# Design review: a minibinder for the RpfG HD-GYP domain

The target was the HD-GYP domain of the cyclic di-GMP phosphodiesterase response regulator RpfG, from Xanthomonas campestris pv. campestris.

Target sequence: VEERERETLSRLARAIEYRDGGTSAFLERMSHVAGLVAEQLGLSEEEVRIIEMAAPLHDMGKIAIPDSVLLKPGKLTEDEMNVMKRHPRIGYELLSGSQNRFIQVGALIALRHHERYDGSGYPDGLVGEAIPLEARIVAVADVFDALLSARPYKEAWTMDAALAYLYAQRGRLFDPRCVDALLRGRAQLEQICGQFST

Starting binder: SEEEEKEERIREGVWPLDTAIKPISKLIRKIEREGRVAEEELDEMEEMFRAILDWAEELAEELKDHPNIEEFRRRYREFRRLYFEFKRLMREQ

Predicted starting complex, target first:
Amino acid sequence: VEERERETLSRLARAIEYRDGGTSAFLERMSHVAGLVAEQLGLSEEEVRIIEMAAPLHDMGKIAIPDSVLLKPGKLTEDEMNVMKRHPRIGYELLSGSQNRFIQVGALIALRHHERYDGSGYPDGLVGEAIPLEARIVAVADVFDALLSARPYKEAWTMDAALAYLYAQRGRLFDPRCVDALLRGRAQLEQICGQFST
Amino acid sequence: SEEEEKEERIREGVWPLDTAIKPISKLIRKIEREGRVAEEELDEMEEMFRAILDWAEELAEELKDHPNIEEFRRRYREFRRLYFEFKRLMREQ
């Protein structure tokens, strides 16, 4: 039951990623990057596994974002951005109430993965360690993966450029410890990205 | 010590500037060759420029009296020159 529930939600997360213009490979890569950060932070093997399995659930709330906002090319207006900013809480509401540990962590990640370490994020403007660690990890992994992902309108960044950006945003967008953990895992990061580059 | 920590921060600060110069230069040449690039690509590069510039300015001000800061400032000025060239090209688009 628990494994079937996880598998079903993972398939739904892939469907939402496809609707958003991504691929299942990018979502899987992001999950492995999140696990690497968790491992480099010294989390237990069980905690690492839970974060890897839960990370793909971060954008579940996009199911409720209209195509006119989700798929709009270019910049969103302030009103459209306010609609987009609802997906963390919607995702939390969709996932909350489960007795399954990885879904509970997924709900937390969904709610908090757009909070920024300096408090400039959403939905609640949490600062620093008030943001759950799992969400701080996924925030780094998600942005890193997005920068390495080619889109019809942009080339993928090199790994070095993505890491330089994350480093410059230490203490602003991202928990410095999570960025440093990713950098410590550079060799394993290269292996992960090589697995998904072709 | 505090002095050793400052020196290490200066040395560590150089690599993000050096790393970003190449992809920025590549984008500038692409704009010059093709005349236009996607707005999303320009927006992302602008974000990278601003993030690294803001961080470098803070470091330079914080450590302005450190004798080794001039090496960092030289790299910052090169990076900043590329940013102004990028901004000029954006205005022409």
């Amino acid at each position: 039951v628990e494994e079937r529930e996880r598998e079903t939600l993972s398939r739904l997360a892939r469907a939402i990623e496809y609707r958003d213009g991504g691929t299942s490979a990018f979502l899987e890569r992001m999950s492995h990057v999140a696990g690497l950060v968790a491992e480099q932070l010294g989390l237990s093997e069980e905690e690492v596994r839970i974060i890897e399995m839960a990370a793909p659930l971060h954008d579940m709330g996009k199911i409720a974002i209209p195509d006119s906002v989700l798929l709009k090319p270019g910049k969103l207006t302030e009103d459209e951005m306010n609609v987009m900013k609802r997906h963390p809480r919607i995702g939390y509401e969709l996932l909350s109430g489960s007795q399954n540990r990885f879904i509970q962590v997924g709900a937390l990640i969904a709610l908090r993965h757009h909070e920024r370490y300096d408090g400039s994020g959403y939905p609640d403007g949490l600062v620093g360690e008030a943001i759950p660690l799992e969400a701080r990890i996924v925030a780094v992994a998600d942005v890193f993966d997005a920068l390495l992902s080619a889109r019809p309108y942009k080339e993928a960044w090199t790994m070095d450029a993505a890491l330089a950006y994350l480093y410059a945003q230490r203490g602003r967008l991202f928990d410095p410890r999570c960025v440093d953990a990713l950098l410590r895992g550079r060799a394993q990061l290269e292996q992960i990205c090589g697995q998904f580059s072709t | 010590s505090e002095e050793e920590e400052k020196e290490e921060r200066i040395r560590e600060g150089v690599w993000p500037l050096d790393t970003a110069i190449k992809p920025i230069s590549k984008l500038i040449r692409k704009i010059e060759r093709e005349g236009r690039v996607a707005e999303e690509e320009l927006d992302e590069m602008e974000e990278m420029f601003r993030a690294i510039l803001d961080w470098a300015e803070e470091l330079a001000e914080e450590l302005k009296d450190h004798p080794n800061i001039e090496e960092f400032r030289r790299r910052y000025r090169e990076f900043r020159r590329l940013y102004f060239e990028f901004k000029r090209l954006m205005r022409e688009q």

All structures and binding outcomes here came from prediction, not measurement.

## Trial 1

The starting binder, the first baseline, received E12→I and W15→R in helix 1 and R80→K in helix 3, giving a large predicted loss. Binder E12 had hydrogen-bonded to target Y167, W15 had rested against target L163, A164, Y167 and L183, and R80 had no stable partner. The variant could not be placed reliably and was dropped. Putting a charge on that hydrophobic patch was a plausible cause, though the mutations were not separated.

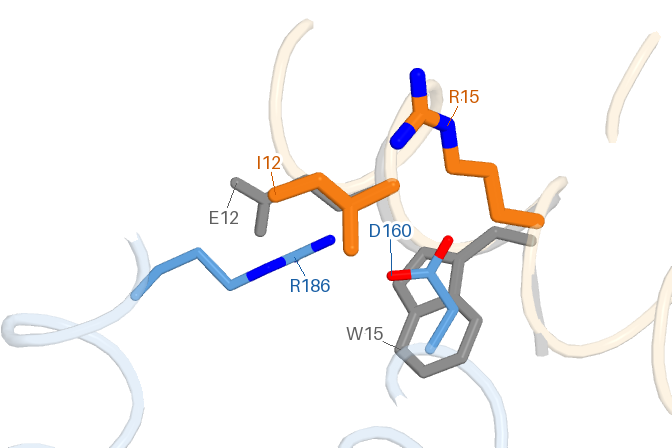
W15→R and E12→I, with the old binder overlaid on the new pose, old side chains in gray, new ones in orange, and target D160 and R186 in blue. In every panel, a dashed line is a polar contact in that particular model; only those that persist from model to model count as bonds in the text.

## Trial 2

I52→M, in helix 2, caused a large predicted loss and was rejected. The isoleucine had sat against target A168, whereas the mutant had no trustworthy bound position. Flexible methionine may have supported this helical surface less well than a stiffer side chain.

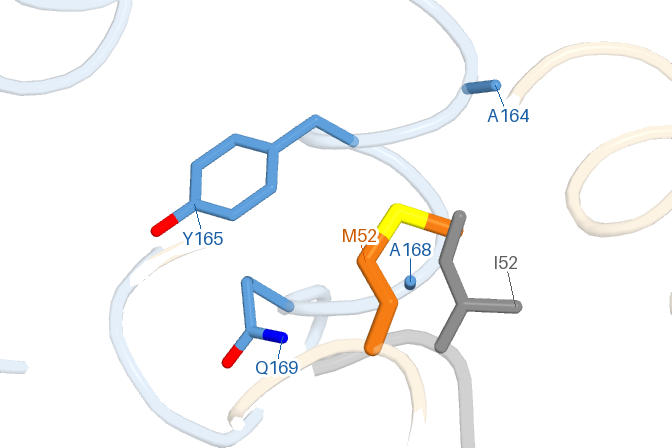
I52→M beside target A164, Y165, A168 and Q169.

## Trial 3

P23→Q, in helix 1, brought a large predicted gain and became the baseline. Proline had only grazed target A161, while glutamine settled against it. Elsewhere, binder K30 formed a salt bridge with target E155, and binder P16 and M48 reached target A164 and L147 respectively, although binder E47 lost target Y165. Proline lacks the amide hydrogen that a helix uses for backbone bonding, so a more regular helix may have contributed alongside the new packing.

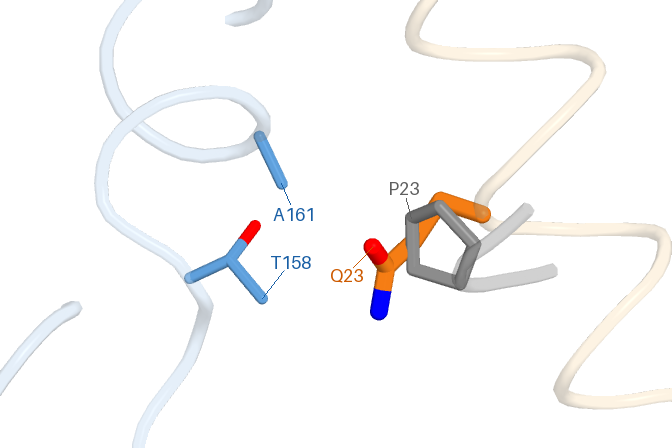
P23→Q beside target T158 and A161.

## Trial 4

M48→E, in helix 2, gave a slight predicted loss, so the baseline stood. Glutamate kept methionine's contacts with target W157 and Y165 but traded L147 for a salt bridge with K154. Binder A51 and I52 also lost some packing. The new charge pair may not quite have repaid the lost hydrophobic contact.

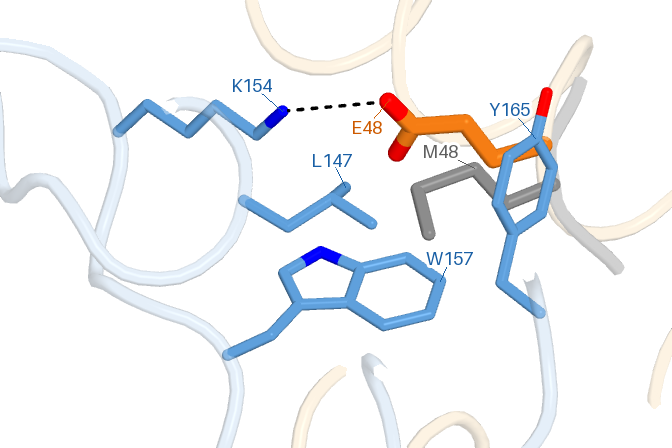
M48→E among target L147, K154, W157 and Y165.

## Trial 5

E12→M in helix 1, with M45→S and I52→F in helix 2, produced a predicted gain, and all three were carried forward. Binder M12 lay against target Y167, which the glutamate had only brushed in the baseline. Binder S45 gave up methionine's contact with target W157, while F52 reached that ring and retained target A164, Y165 and A168. A rigid aromatic group plausibly suited this surface of rings and alanines, but its contribution was not isolated.

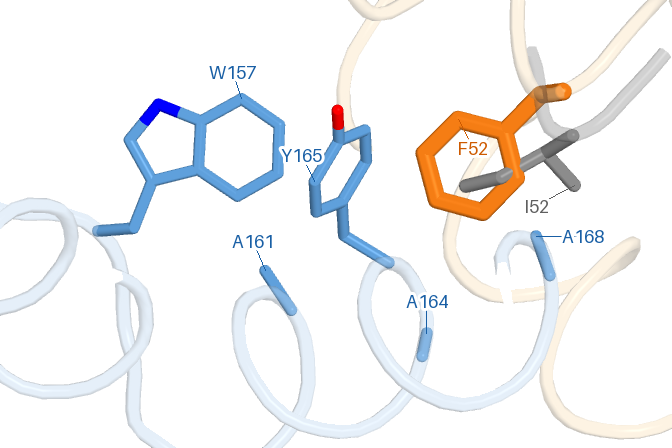
I52→F with target W157, A161, A164, Y165 and A168.

## Trial 6

Combining M12→I and Q23→R in helix 1 with M90→R in helix 3 led to a predicted loss, and none was kept. Binder I12 still met target Y167, and position 90 had no lasting contact either way. Binder R23 leaned on target W157 without glutamine's light touch on A161. Meanwhile, binder F52 lost W157 and binder W55 lost Y167, suggesting that the combination disturbed the aromatic packing.

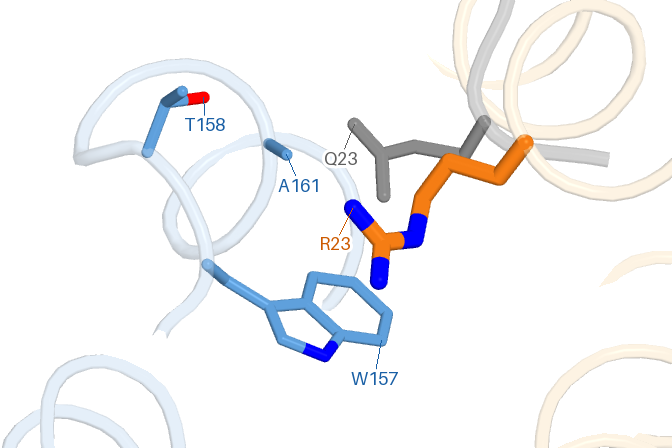
Q23→R near target W157, T158 and A161.

## Trial 7

P16→V in helix 1, paired with M48→E, yielded a predicted gain and set a new baseline. Valine covered target A164 and Y167 as proline had. Binder E48 again exchanged target L147 for a salt bridge with K154, which binder E44 now also bridged, while binder W15 lost target Y167 and L183. Since M48→E alone had been slightly unfavorable, either removing another helical proline supplied the benefit or glutamate suited its altered surroundings better.

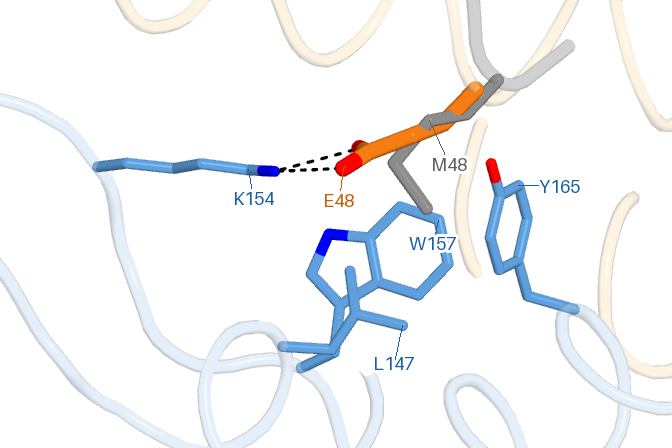
M48→E with target L147, K154, W157 and Y165.

## Trial 8

W15→V and Q23→V in helix 1, plus F49→T in helix 2, resulted in a large predicted loss and were discarded. Binder V15 no longer reached target L163 and A164, and V23 kept target W157 but lost A161. Position 49 had no consistent target partner before or after. Removing tryptophan's broad surface was a likely cause, though the other branched replacements could have weakened the binder's helices.

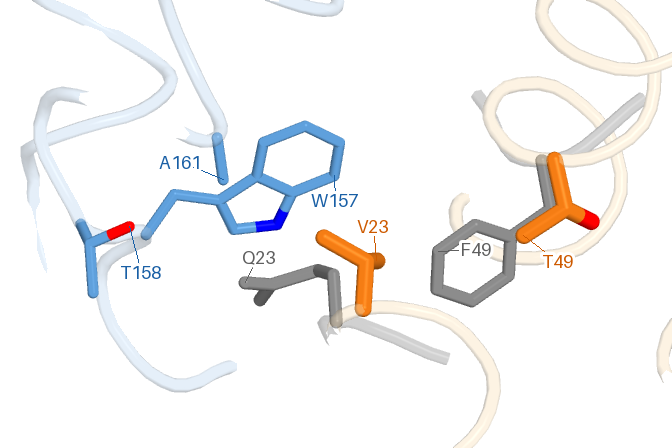
Q23→V and F49→T with target W157, T158 and A161.

## Trial 9

Q23→M and K26→M, both in helix 1, registered a predicted loss, leaving the baseline in place. Binder M23 preserved the packing on target W157 and A161, while M26 lacked lysine's marginal contact with target E155. Binder K30 also lost its salt bridge to E155. A less polar, less positive surface may have suited this part of the loop poorly, but neither mutation could be blamed alone.

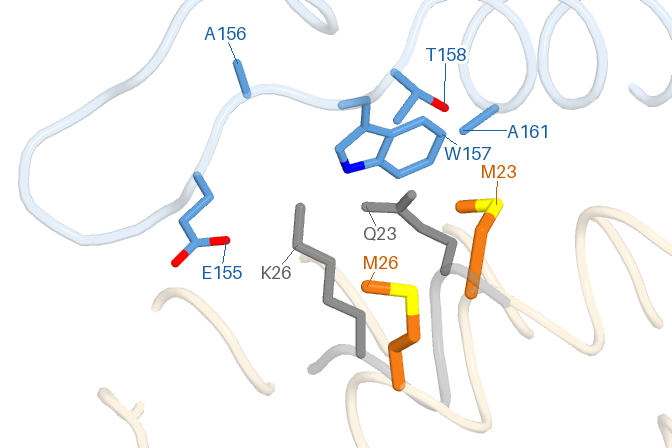
Q23→M and K26→M near target E155, A156, W157, T158 and A161.

## Trial 10

The helix 2 mutations S45→Q, E48→Y and A51→N came out as a slight predicted loss and were not retained. Binder Q45 hydrogen-bonded to target W157, N51 to target Y165 and Q169, and Y48 reached target L147. However, the salt bridges to target K154 and E155 disappeared. Polar groups must shed water to pair at an interface, which may explain why the added hydrogen bonds brought no net benefit.

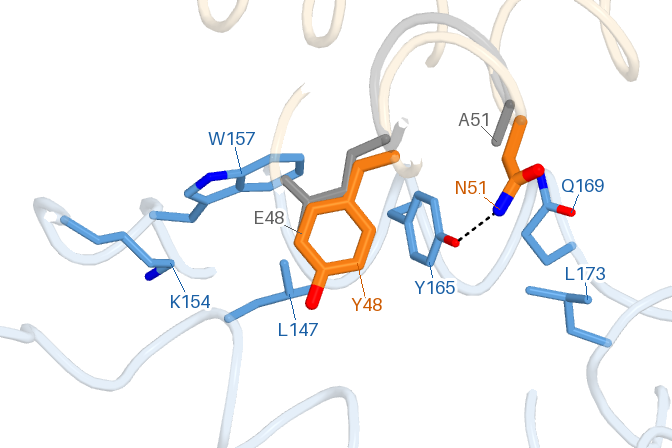
E48→Y and A51→N among target L147, K154, W157, Y165, Q169 and L173.

## Trial 11

M12→I, E48→M and F49→Y left predicted binding essentially unchanged, and the baseline was kept. Binder I12 stayed on target Y167, M48 recovered target L147, and Y49 reached target W157. Salt bridges to target K154 and E155 were lost, while binder E47 paired with target K75. The new contacts may have balanced those given up.

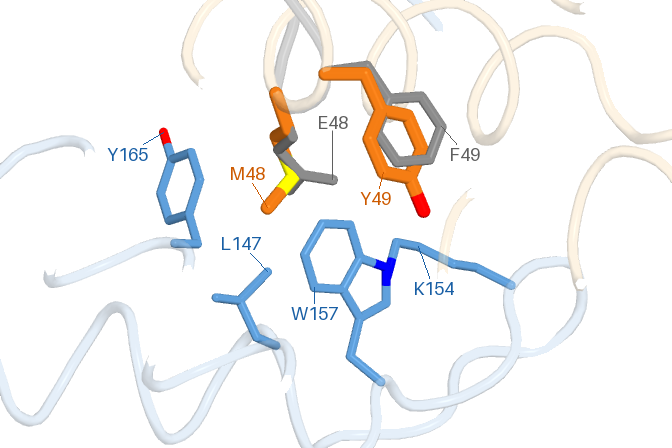
E48→M and F49→Y beside target L147, K154, W157 and Y165.

## Trial 12

E48→Q alone made no appreciable predicted difference and was not adopted. Glutamine, similar in shape but neutral, maintained the packing on target W157 and Y165, while binder positions 44 and 48 lost their salt bridges with target K154. Those charge pairs therefore appeared dispensable.

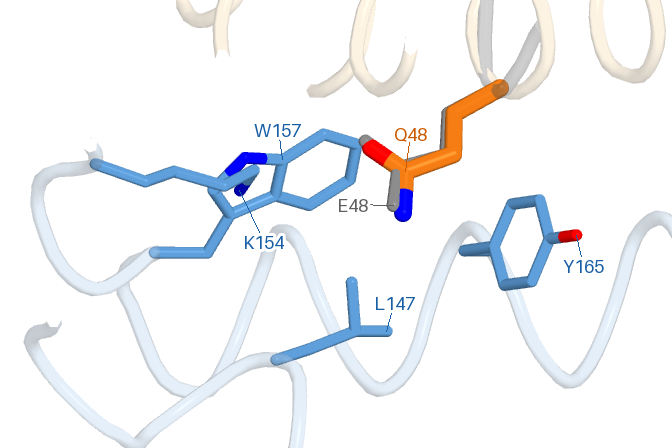
E48→Q among target L147, K154, W157 and Y165.

## Trial 13

With E40→H and E41→D, early in helix 2, the prediction stayed about level, so the baseline held. Binder H40 remained against target G74 and Y153 but lost P73 and the hydrogen bond to the G74 backbone. Binder D41 added hydrogen bonds to the backbone of target Y153 and K154. These loops seemed to accept alternative polar arrangements.

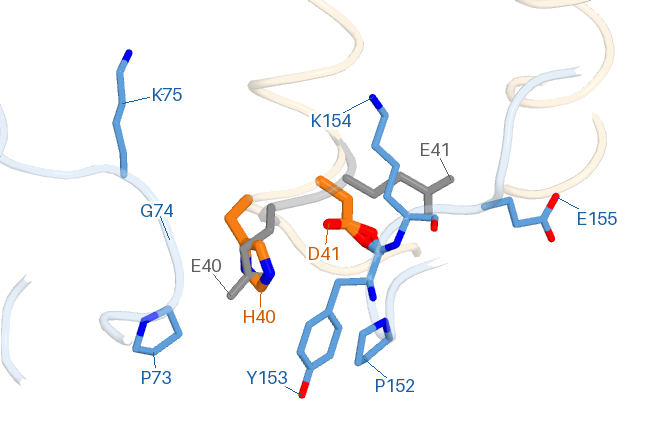
E40→H and E41→D with target P73, G74, K75, P152, Y153, K154 and E155.

## Trial 14

Q23→Y incurred a predicted loss and was set aside. Tyrosine kept contact with target W157 and added a hydrogen bond to it, but left A161. Binder T19, K30 and E41 also lost contacts with target D160, E155 and K154 respectively, suggesting that the bulky ring shifted the surrounding fit.

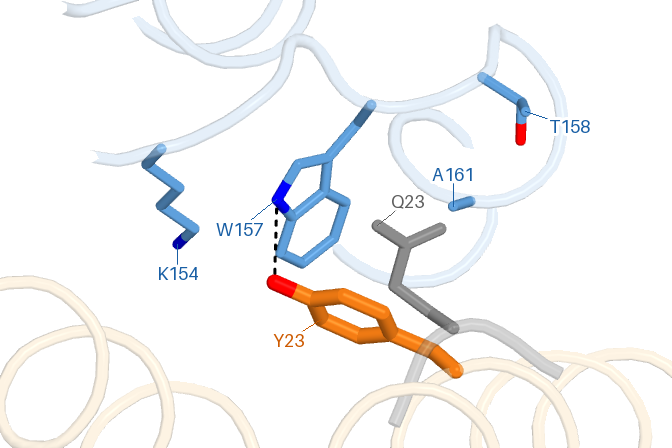
Q23→Y near target K154, W157, T158 and A161.

## Overall assessment

The best design was the trial 7 variant, a large predicted gain over the start. It carried E12→M, P16→V, P23→Q, M45→S, M48→E and I52→F.

Final binder: SEEEEKEERIRMGVWVLDTAIKQISKLIRKIEREGRVAEEELDESEEEFRAFLDWAEELAEELKDHPNIEEFRRRYREFRRLYFEFKRLMREQ

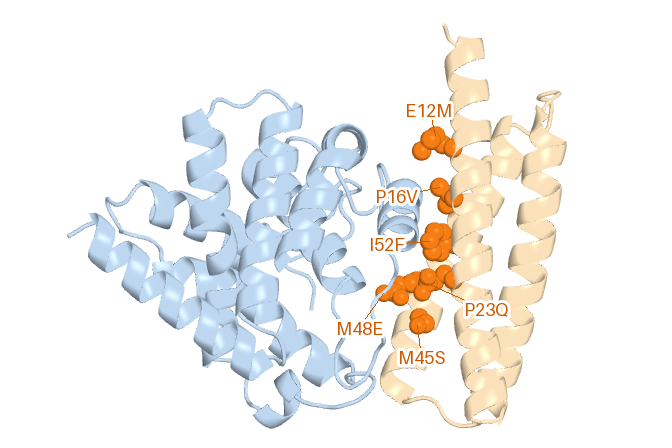
The final complex, with the target in pale blue, the binder in pale orange and side chains that differ from the start as orange spheres.

The predictions favored hydrophobic coverage of the target helix around A164, Y165, Y167 and A168, supplied by binder M12, W15, V16, T19, F52 and W55. They supported keeping tryptophan at 15, although it was only replaced in combinations, and a stiff hydrophobic residue at 52. T19 and W55 were never varied.

Glutamine was the preferred residue at binder position 23, against target W157 and A161. Position 48 was more tolerant: every side chain tried there reached target W157 and Y165, and negative charge appeared optional. Polar residues at binder positions 30, 40, 41, 43 and 44 met the target loops, with room for variation at 40 and 41.

The clearest choices to avoid, by prediction, were proline or tyrosine at 23 and methionine at 52. Arginine or valine at 15, and arginine, valine or methionine at 23, were disfavored on the weaker evidence of combined mutations.